# Nanobody mutations against S-adenosylmethionine decarboxylase

The target is the S-adenosylmethionine decarboxylase proenzyme of an Armatimonadota bacterium, the precursor of an enzyme of polyamine synthesis. The binder is a 119-residue nanobody. All structures and binding effects here are computed rather than observed.

Target sequence: MPTQSTTPINGKGVGRQLIMECWECNDKIYSREAIEEALREAVRRANATLLATYVHEFEPYGVSAVAVNAESHIFIHTWPEMGYIAFDAFTCGDHAIPEEAARVIKEVFQPRRVKTYELLRGHWP

Starting nanobody: EVQLVESGGGVVQPGGSLRLSCAASGSIFNVLVMAWYRQAPGKQRELVALISRSGVIKSADSVKGRFTISRVNAKDTVYLQMNSLRPEDTALYYCYMSGYPDDRFYQYWGQGTLVTVSS

This is the structural model for those sequences.
């Protein structure tokens, strides 16, 4: 009779959320086009499958951009008056590389100061 | 501490022009944004125009084609050239600057300069 193991594989929950604060970004932060291009490249570099995007421009400035991926999402929110980007990438599974998405944001907007946090999601309490 | 000092306000007839100036009383290191806001009596303060360090400009639709913002980075100075003035442009005009003079974000506001466009 075969036996079954109930031991969880590594016990890591459902996914990882990478949160990144970008301060003193360059002036591409004002460009909807640059933000949307960076969002699409971030999905590609993270090895994620893009399903849909939405980009909203606020008055007088600021952009919210989201990518919905088969594996999760990537969000970019900008405050150009502060040179600030709030970025997050939530990924499920082992194939997606949210650190590569964060790298794209840093390459495009060249923040002078960055802080990065990681949350592990869906852990059984 | 550092104060923003506006000048150039006054009374002008419709169709006239004014040039507002604003300078910091001392050095503000690392200014990212300079802007002009205005507030008419009984109304909310609104952005008139802003200009980034590299020259990116955003302006209110109500002033496009009539008002031009510019800045001189070396002098921490911002200007607003106001042409084709209308009575609805009457307001207190505030200078604004923001940036990172250290590793923190700071905002600076002027006292305001009054612009009156009277028919």

The target's site comprises D27, Y30, P80, E81 and M82 in helices, W23, G83 and R113 in strands, and E24, P60 and Y61 in loops. Numbering is sequential along each chain, with no antibody scheme applied, and all mutations are in the binder.

## N to Q at position 30, L to D at position 50

With these mutations, the predicted change in binding is a large decrease from the starting design. Originally, binder N30 in CDR1 hydrogen bonds to target E24, and L50 in CDR2 rests against target Y30 and Y61. The variant cannot be placed reliably. A carboxylate probably suits those aromatic rings poorly, though the longer amide at 30 may also contribute. The starting design stays.

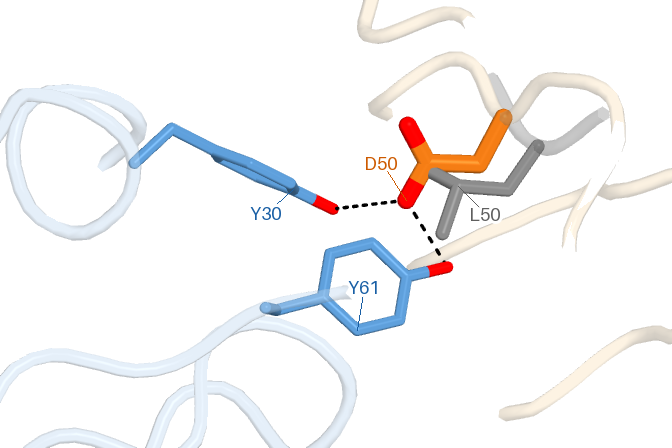
L to D at position 50 beside target Y30 and Y61, with the old side chain gray, the new one orange and target residues blue. Dashes in these pictures mark polar contacts in a single prediction; a bond that most other predictions lack is treated as absent in the text.

## S to L at position 52, G to F at position 55, D to F at position 103

In this variant, the modelled interaction is greatly weakened. Binder S52 in CDR2 normally hydrogen bonds to target D27 and touches Y30, while D103 in CDR3 forms a salt bridge and a backbone hydrogen bond with target R113. Binder G55 has no lasting contact. No dependable pose emerges, plausibly because hydrophobic side chains cannot replace those polar partners. The mutations are dropped.

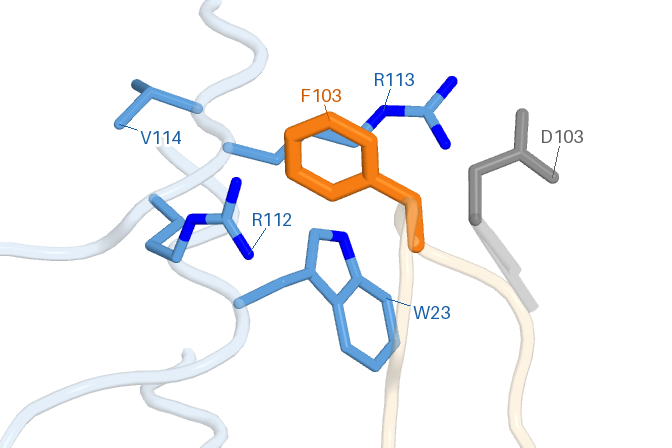
D to F at position 103, overlaid on the earlier pose, with target W23, R112, R113 and V114.

## S to G at position 54, P to D at position 101

The binder bearing this pair is predicted to engage the target more tightly than the starting design does. In CDR2, S54 hydrogen bonds to target D27 through both side chain and backbone, whereas glycine only grazes it. Position 101 in CDR3 makes no consistent contact either way, and binder F105 loses touch with target E81. These contacts do not explain the gain, which may reflect loop conformation. Both mutations carry forward in the best design so far.

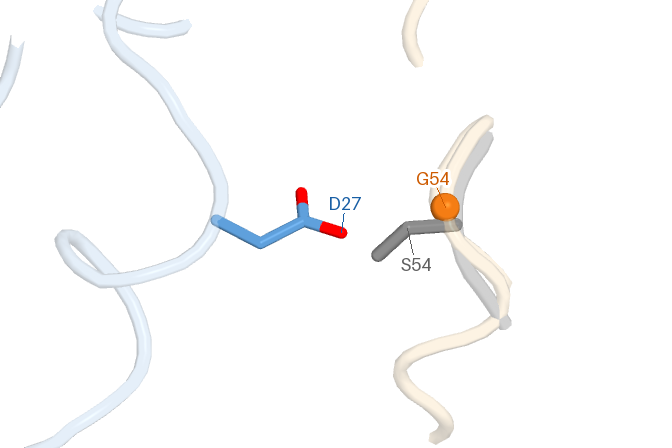
S to G at position 54 beside target D27.

## G to Q at position 54

This single mutation is a predicted regression from the best design so far. Glutamine lies against target D27, which glycine hardly reaches, so added contact is not enough. The CDR2 turn may prefer glycine's backbone freedom, which would also fit the result of replacing serine. G54 stays.

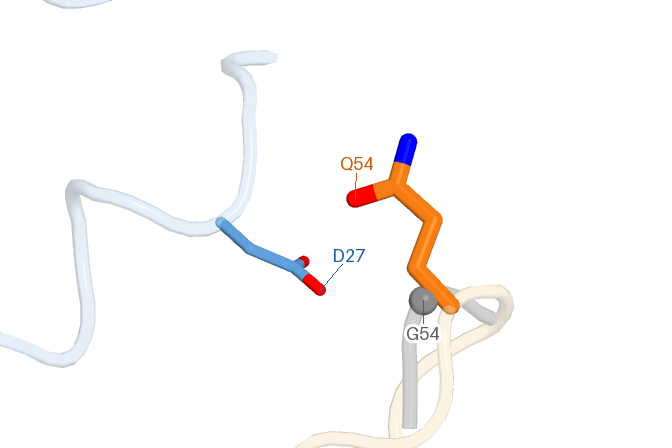
G to Q at position 54 beside target D27.

## S to V at position 52, Y to F at position 96, D to Q at position 103

Computed binding falls sharply from the best design so far, and the complex is left uncertain. Valine lacks the hydroxyl that binder S52 offers target D27. In CDR3, Y96 only brushes target E81, and D103 now sits against target R113 but also near the like-charged E24. Glutamine would remove both the attraction and the repulsion. The effects cannot be separated, and none of the mutations is kept.

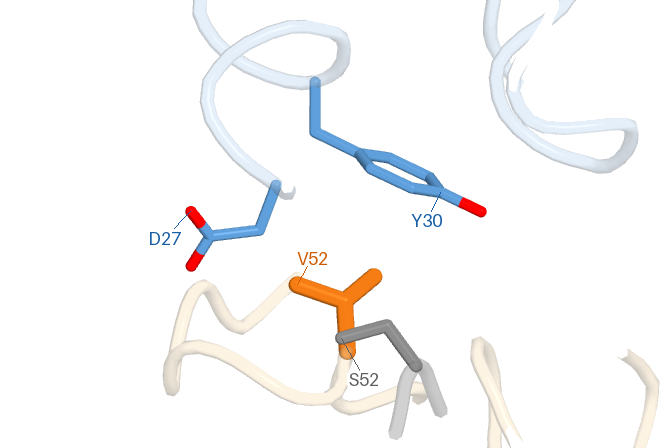
S to V at position 52 with target D27 and Y30.

## N to D at position 30, S to Q at position 52

Here the predicted interaction is much weaker, with no trustworthy binding geometry. Aspartate replaces binder N30's hydrogen bond donor with a negative charge facing target E24. Glutamine can still donate to target D27, but may be too long for serine's place beside target Y30. Either could be responsible, and both are discarded.

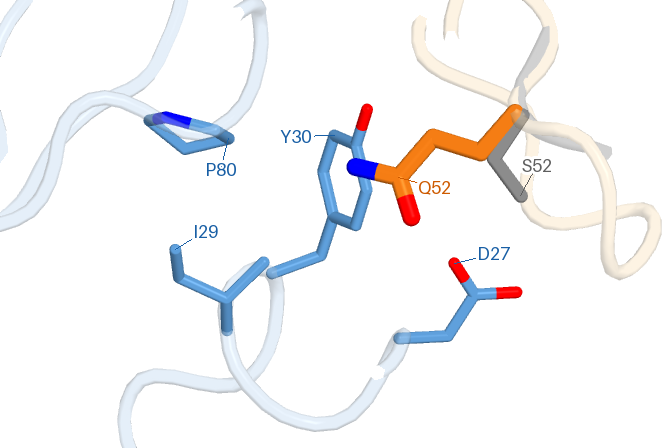
S to Q at position 52, overlaid on the earlier pose, with target D27, I29, Y30 and P80.

## L to Y at position 32, S to I at position 52, K to V at position 58

This binder is expected to engage far less tightly than the best design so far. Before mutation, L32 in CDR1 leans on target E24, and K58 in CDR2 on target Y30. The new contacts cannot be determined. Isoleucine again removes the hydroxyl facing target D27, while the larger ring at 32 and shorter chain at 58 may spoil the fit further. The design is set aside.

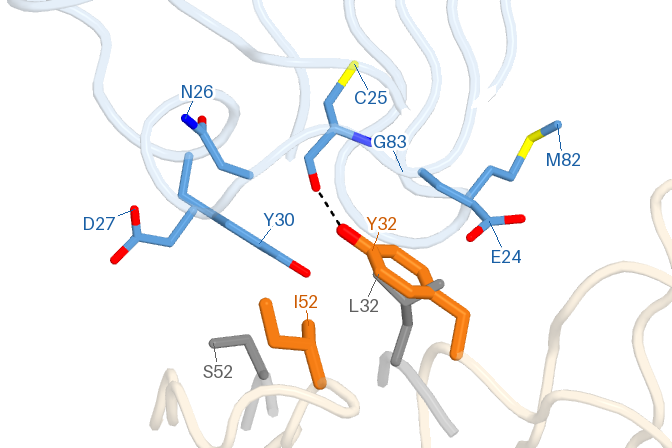
L to Y at position 32 and S to I at position 52, with target E24, C25, N26, D27, Y30, M82 and G83.

## Y to G at position 100

In the model, this mutation is a step back from the best design so far. Binder Y100 in CDR3 covers target W23 and E24 and hydrogen bonds to the backbone of M82. Glycine keeps only a faint contact with target E24.

The rest of the interface shifts too. Binder N30 loses its bond to target E24, and binder D61 approaches the like-charged target E59. New contacts from binder L50 and Y96 to target E81 do not compensate. Tyrosine appears to anchor this side of the site, and it stays.

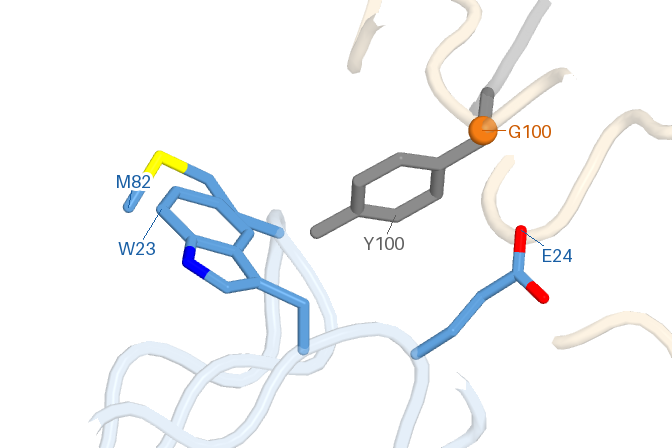
Y to G at position 100 with target W23, E24 and M82.

## L to F at position 32, Y to H at position 100

The predicted effect is a large loss of binding. Binder F32 extends leucine's contact with target E24 to M82 and G83, and binder F105 gains target W23. H100 touches and hydrogen bonds to target E24 but gives up tyrosine's contact with W23 and its bond to the M82 backbone. Histidine may be too short for that role, although F32 could share the blame. Neither is retained.

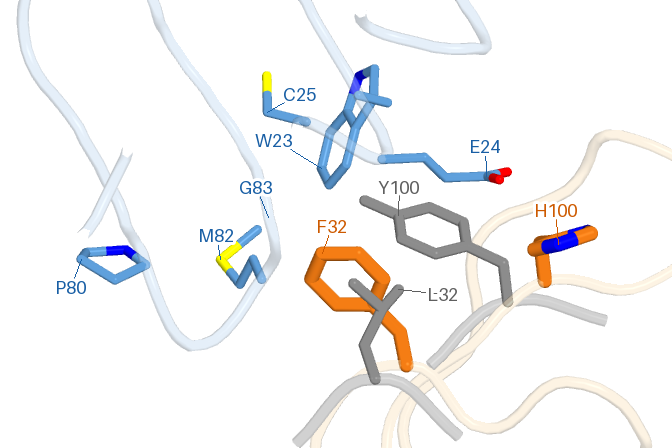
L to F at position 32 and Y to H at position 100, with target W23, E24, C25, P80, M82 and G83.

## S to N at position 52, S to R at position 98, F to V at position 105

The computed interaction is severely weakened, and the variant finds no convincing pose. In CDR3, binder S98 normally hydrogen bonds to the backbone of target E81, and F105 lies against target M82. Arginine may not fit where serine does, despite the nearby acid, and valine offers methionine less surface. Asparagine also enlarges the residue facing target D27 and Y30. All are dropped.

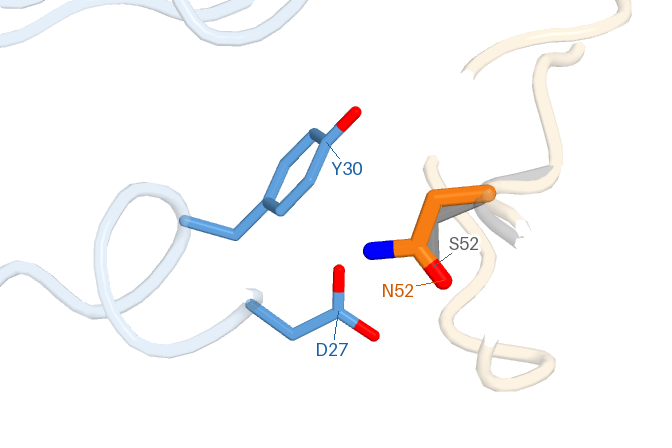
S to N at position 52, overlaid on the earlier pose, with target D27 and Y30.

## L to I at position 50, K to Y at position 58, Y to R at position 96

With these mutations, the binder is predicted to hold less tightly than the best design so far. R96 turns a marginal contact with target E81 into a salt bridge, binder D103 regains its bridge to target R113, and binder L32 reaches target M82. However, I50 keeps only target Y61, and Y58 contacts target P60 instead of Y30. Uncovering Y30 may cost more than the charge pairs return. The design is not adopted.

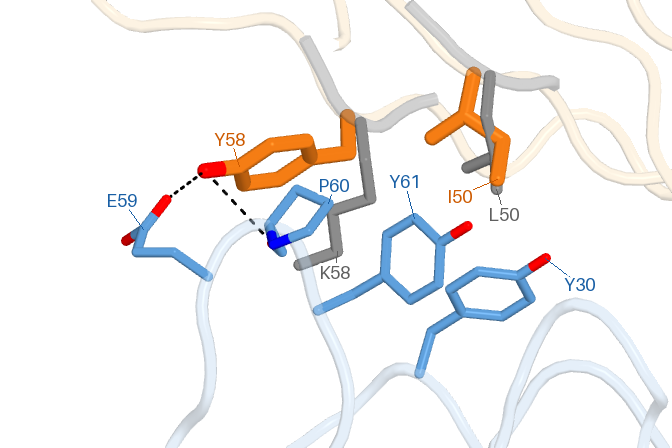
K to Y at position 58 and L to I at position 50, with target Y30, E59, P60 and Y61.

## F to S at position 29, V to Y at position 56, D to G at position 102

This combination is a predicted improvement on the best design so far. Position 29 in CDR1 has no regular target contact before or after. In CDR2, Y56 meets target D27 and Y30 as valine does, but with a broader surface. In CDR3, G102 skims target E24, R112 and R113, where aspartate has no stable contact.

Binder D103 forms its salt bridge with target R113, K58 hydrogen bonds to the target P60 backbone, and L32 reaches target M82. Binder S52 loses target Y30, and Y100 loses target W23. Better ring packing or less negative charge near target E24 could explain the gain, but no mutation is isolated. All three carry forward.

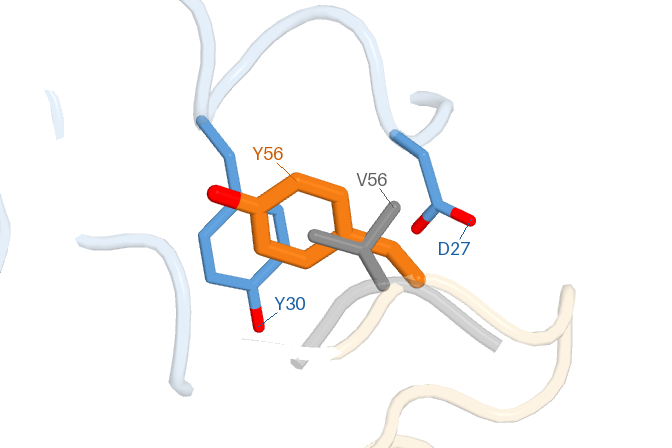
V to Y at position 56 with target D27 and Y30.

## Y to D at position 96, G to K at position 102

Modelled binding drops steeply, and the binder's placement is unresolved. Both positions previously make only light contact. Aspartate at 96 would face target E81, and lysine at 102 would approach target R112 and R113, so like-charge repulsion is plausible at either. Both mutations are rejected.

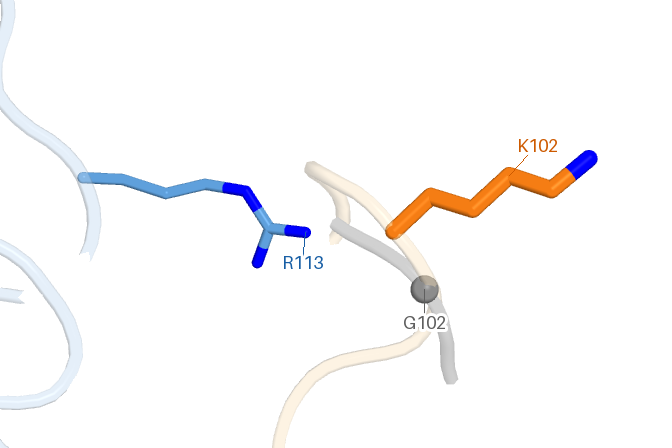
G to K at position 102 beside target R113.

## L to G at position 32, Y to R at position 96, Y to F at position 100

In this variant, the interaction is predicted to be far weaker, and no reliable complex forms. Glycine removes binder L32's contact with target M82. Phenylalanine keeps a ring that could meet target E24 and M82, but lacks tyrosine's hydroxyl for the backbone bond. Whatever R96 might offer target E81 does not rescue the combination, and it is left behind.

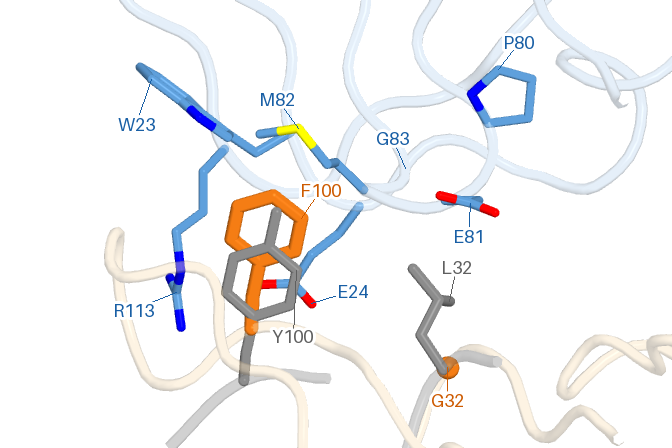
Y to F at position 100 and L to G at position 32, with target W23, E24, P80, E81, M82, G83 and R113.

## S to G at position 52, Y to E at position 56

The binder carrying this pair is modelled as engaging much less tightly than the best design so far. G52 loses serine's hydrogen bond and only skirts target D27 and Y30. E56 still contacts both, and the backbones of binder G54, G55 and E56 now hydrogen bond to target D27. These bonds apparently cannot offset losing the hydroxyl, placing an acid beside D27, or both. S52 and Y56 stay.

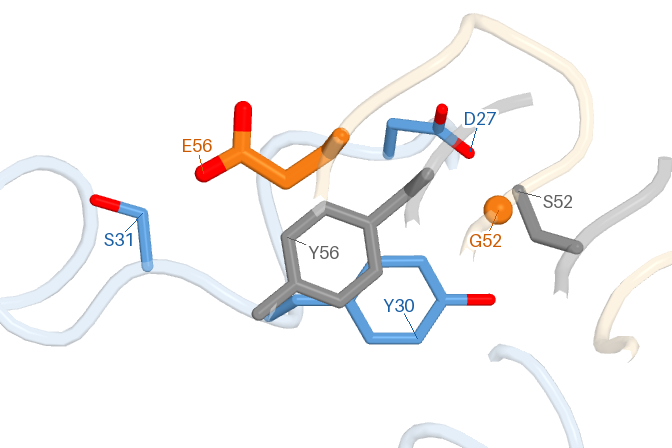
Y to E at position 56 and S to G at position 52, with target D27, Y30 and S31.

## Y to W at position 56

Against the target, this is a computed regression from the best design so far. Tryptophan contacts the same target residues, D27 and Y30, and binder S52 regains Y30. The contacts do not account for the decline, though the larger ring may fit less comfortably. Tyrosine is kept.

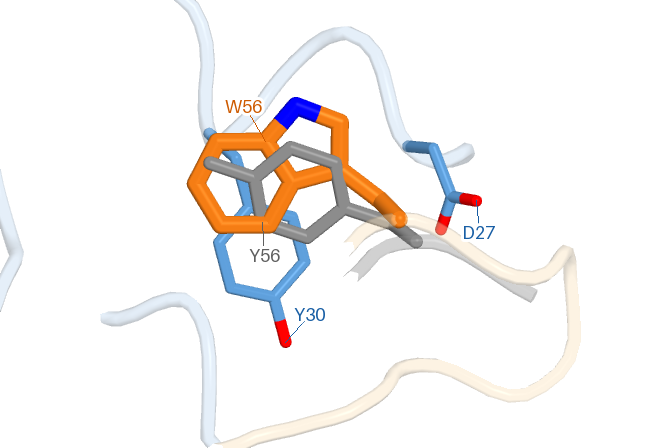
Y to W at position 56 with target D27 and Y30.

## V to Q at position 33

The predicted change in binding is an increase over the best design so far. Binder V33 in CDR1 contacts only target E81. Glutamine preserves that contact, lies against target Y61, and hydrogen bonds to both target Y30 and Y61. Binder S52 regains target Y30, while framework L47 loses target Y61. The longer, polar side chain probably helps by reaching tyrosines that valine cannot bond to. The mutation is kept.

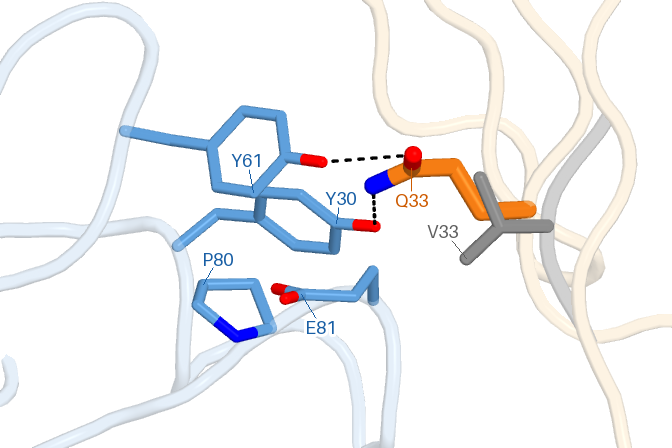
V to Q at position 33 with target Y30, Y61, P80 and E81.

## The final design and what the target favors

The design with Q33 is the best overall. It also carries S29, G54, Y56, D101 and G102, has a confidently modelled interface, and is predicted to bind far better than the start.

Final nanobody: EVQLVESGGGVVQPGGSLRLSCAASGSISNVLQMAWYRQAPGKQRELVALISRGGYIKSADSVKGRFTISRVNAKDTVYLQMNSLRPEDTALYYCYMSGYDGDRFYQYWGQGTLVTVSS

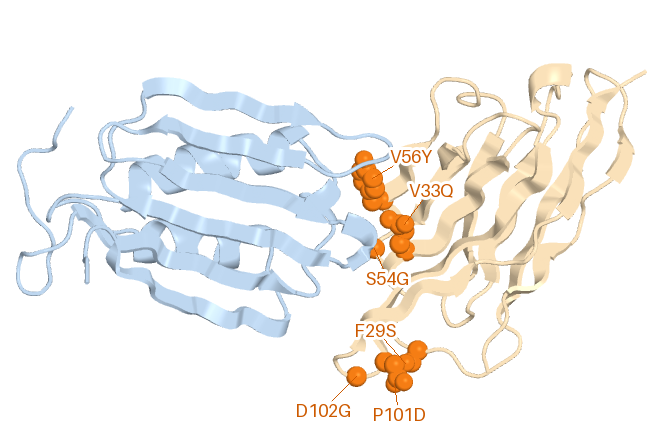
The final complex, with the target pale blue, the binder pale orange and side chains that differ from the start as orange spheres.

Around target Y30, P60 and Y61, the predictions favor nonpolar contact combined with well-placed hydrogen bonds. Binder Q33 bonds to both tyrosines, framework Y37 to Y61 and K58 to the P60 backbone, while L47 and L50 supply hydrophobic surface.

Near target D27, they favor a small hydroxyl at binder position 52, glycine over glutamine at 54, and tyrosine over tryptophan at 56. Every design replacing S52 fares far worse, although each also carries other mutations.

Along target E24, E81 and M82, they favor binder Y100, with its ring and hydroxyl, supported by the hydrogen bonds of N30 and S98 and the hydrophobic F105. Binder D103 provides the acid for target R113, with glycine beside it at 102.

The predictions argue against removing Y100, uncovering target Y30, or placing like charges near the target's acids and arginines, though the last two lessons rest on combined mutations. Extra contacts or salt bridges alone do not ensure better predicted binding.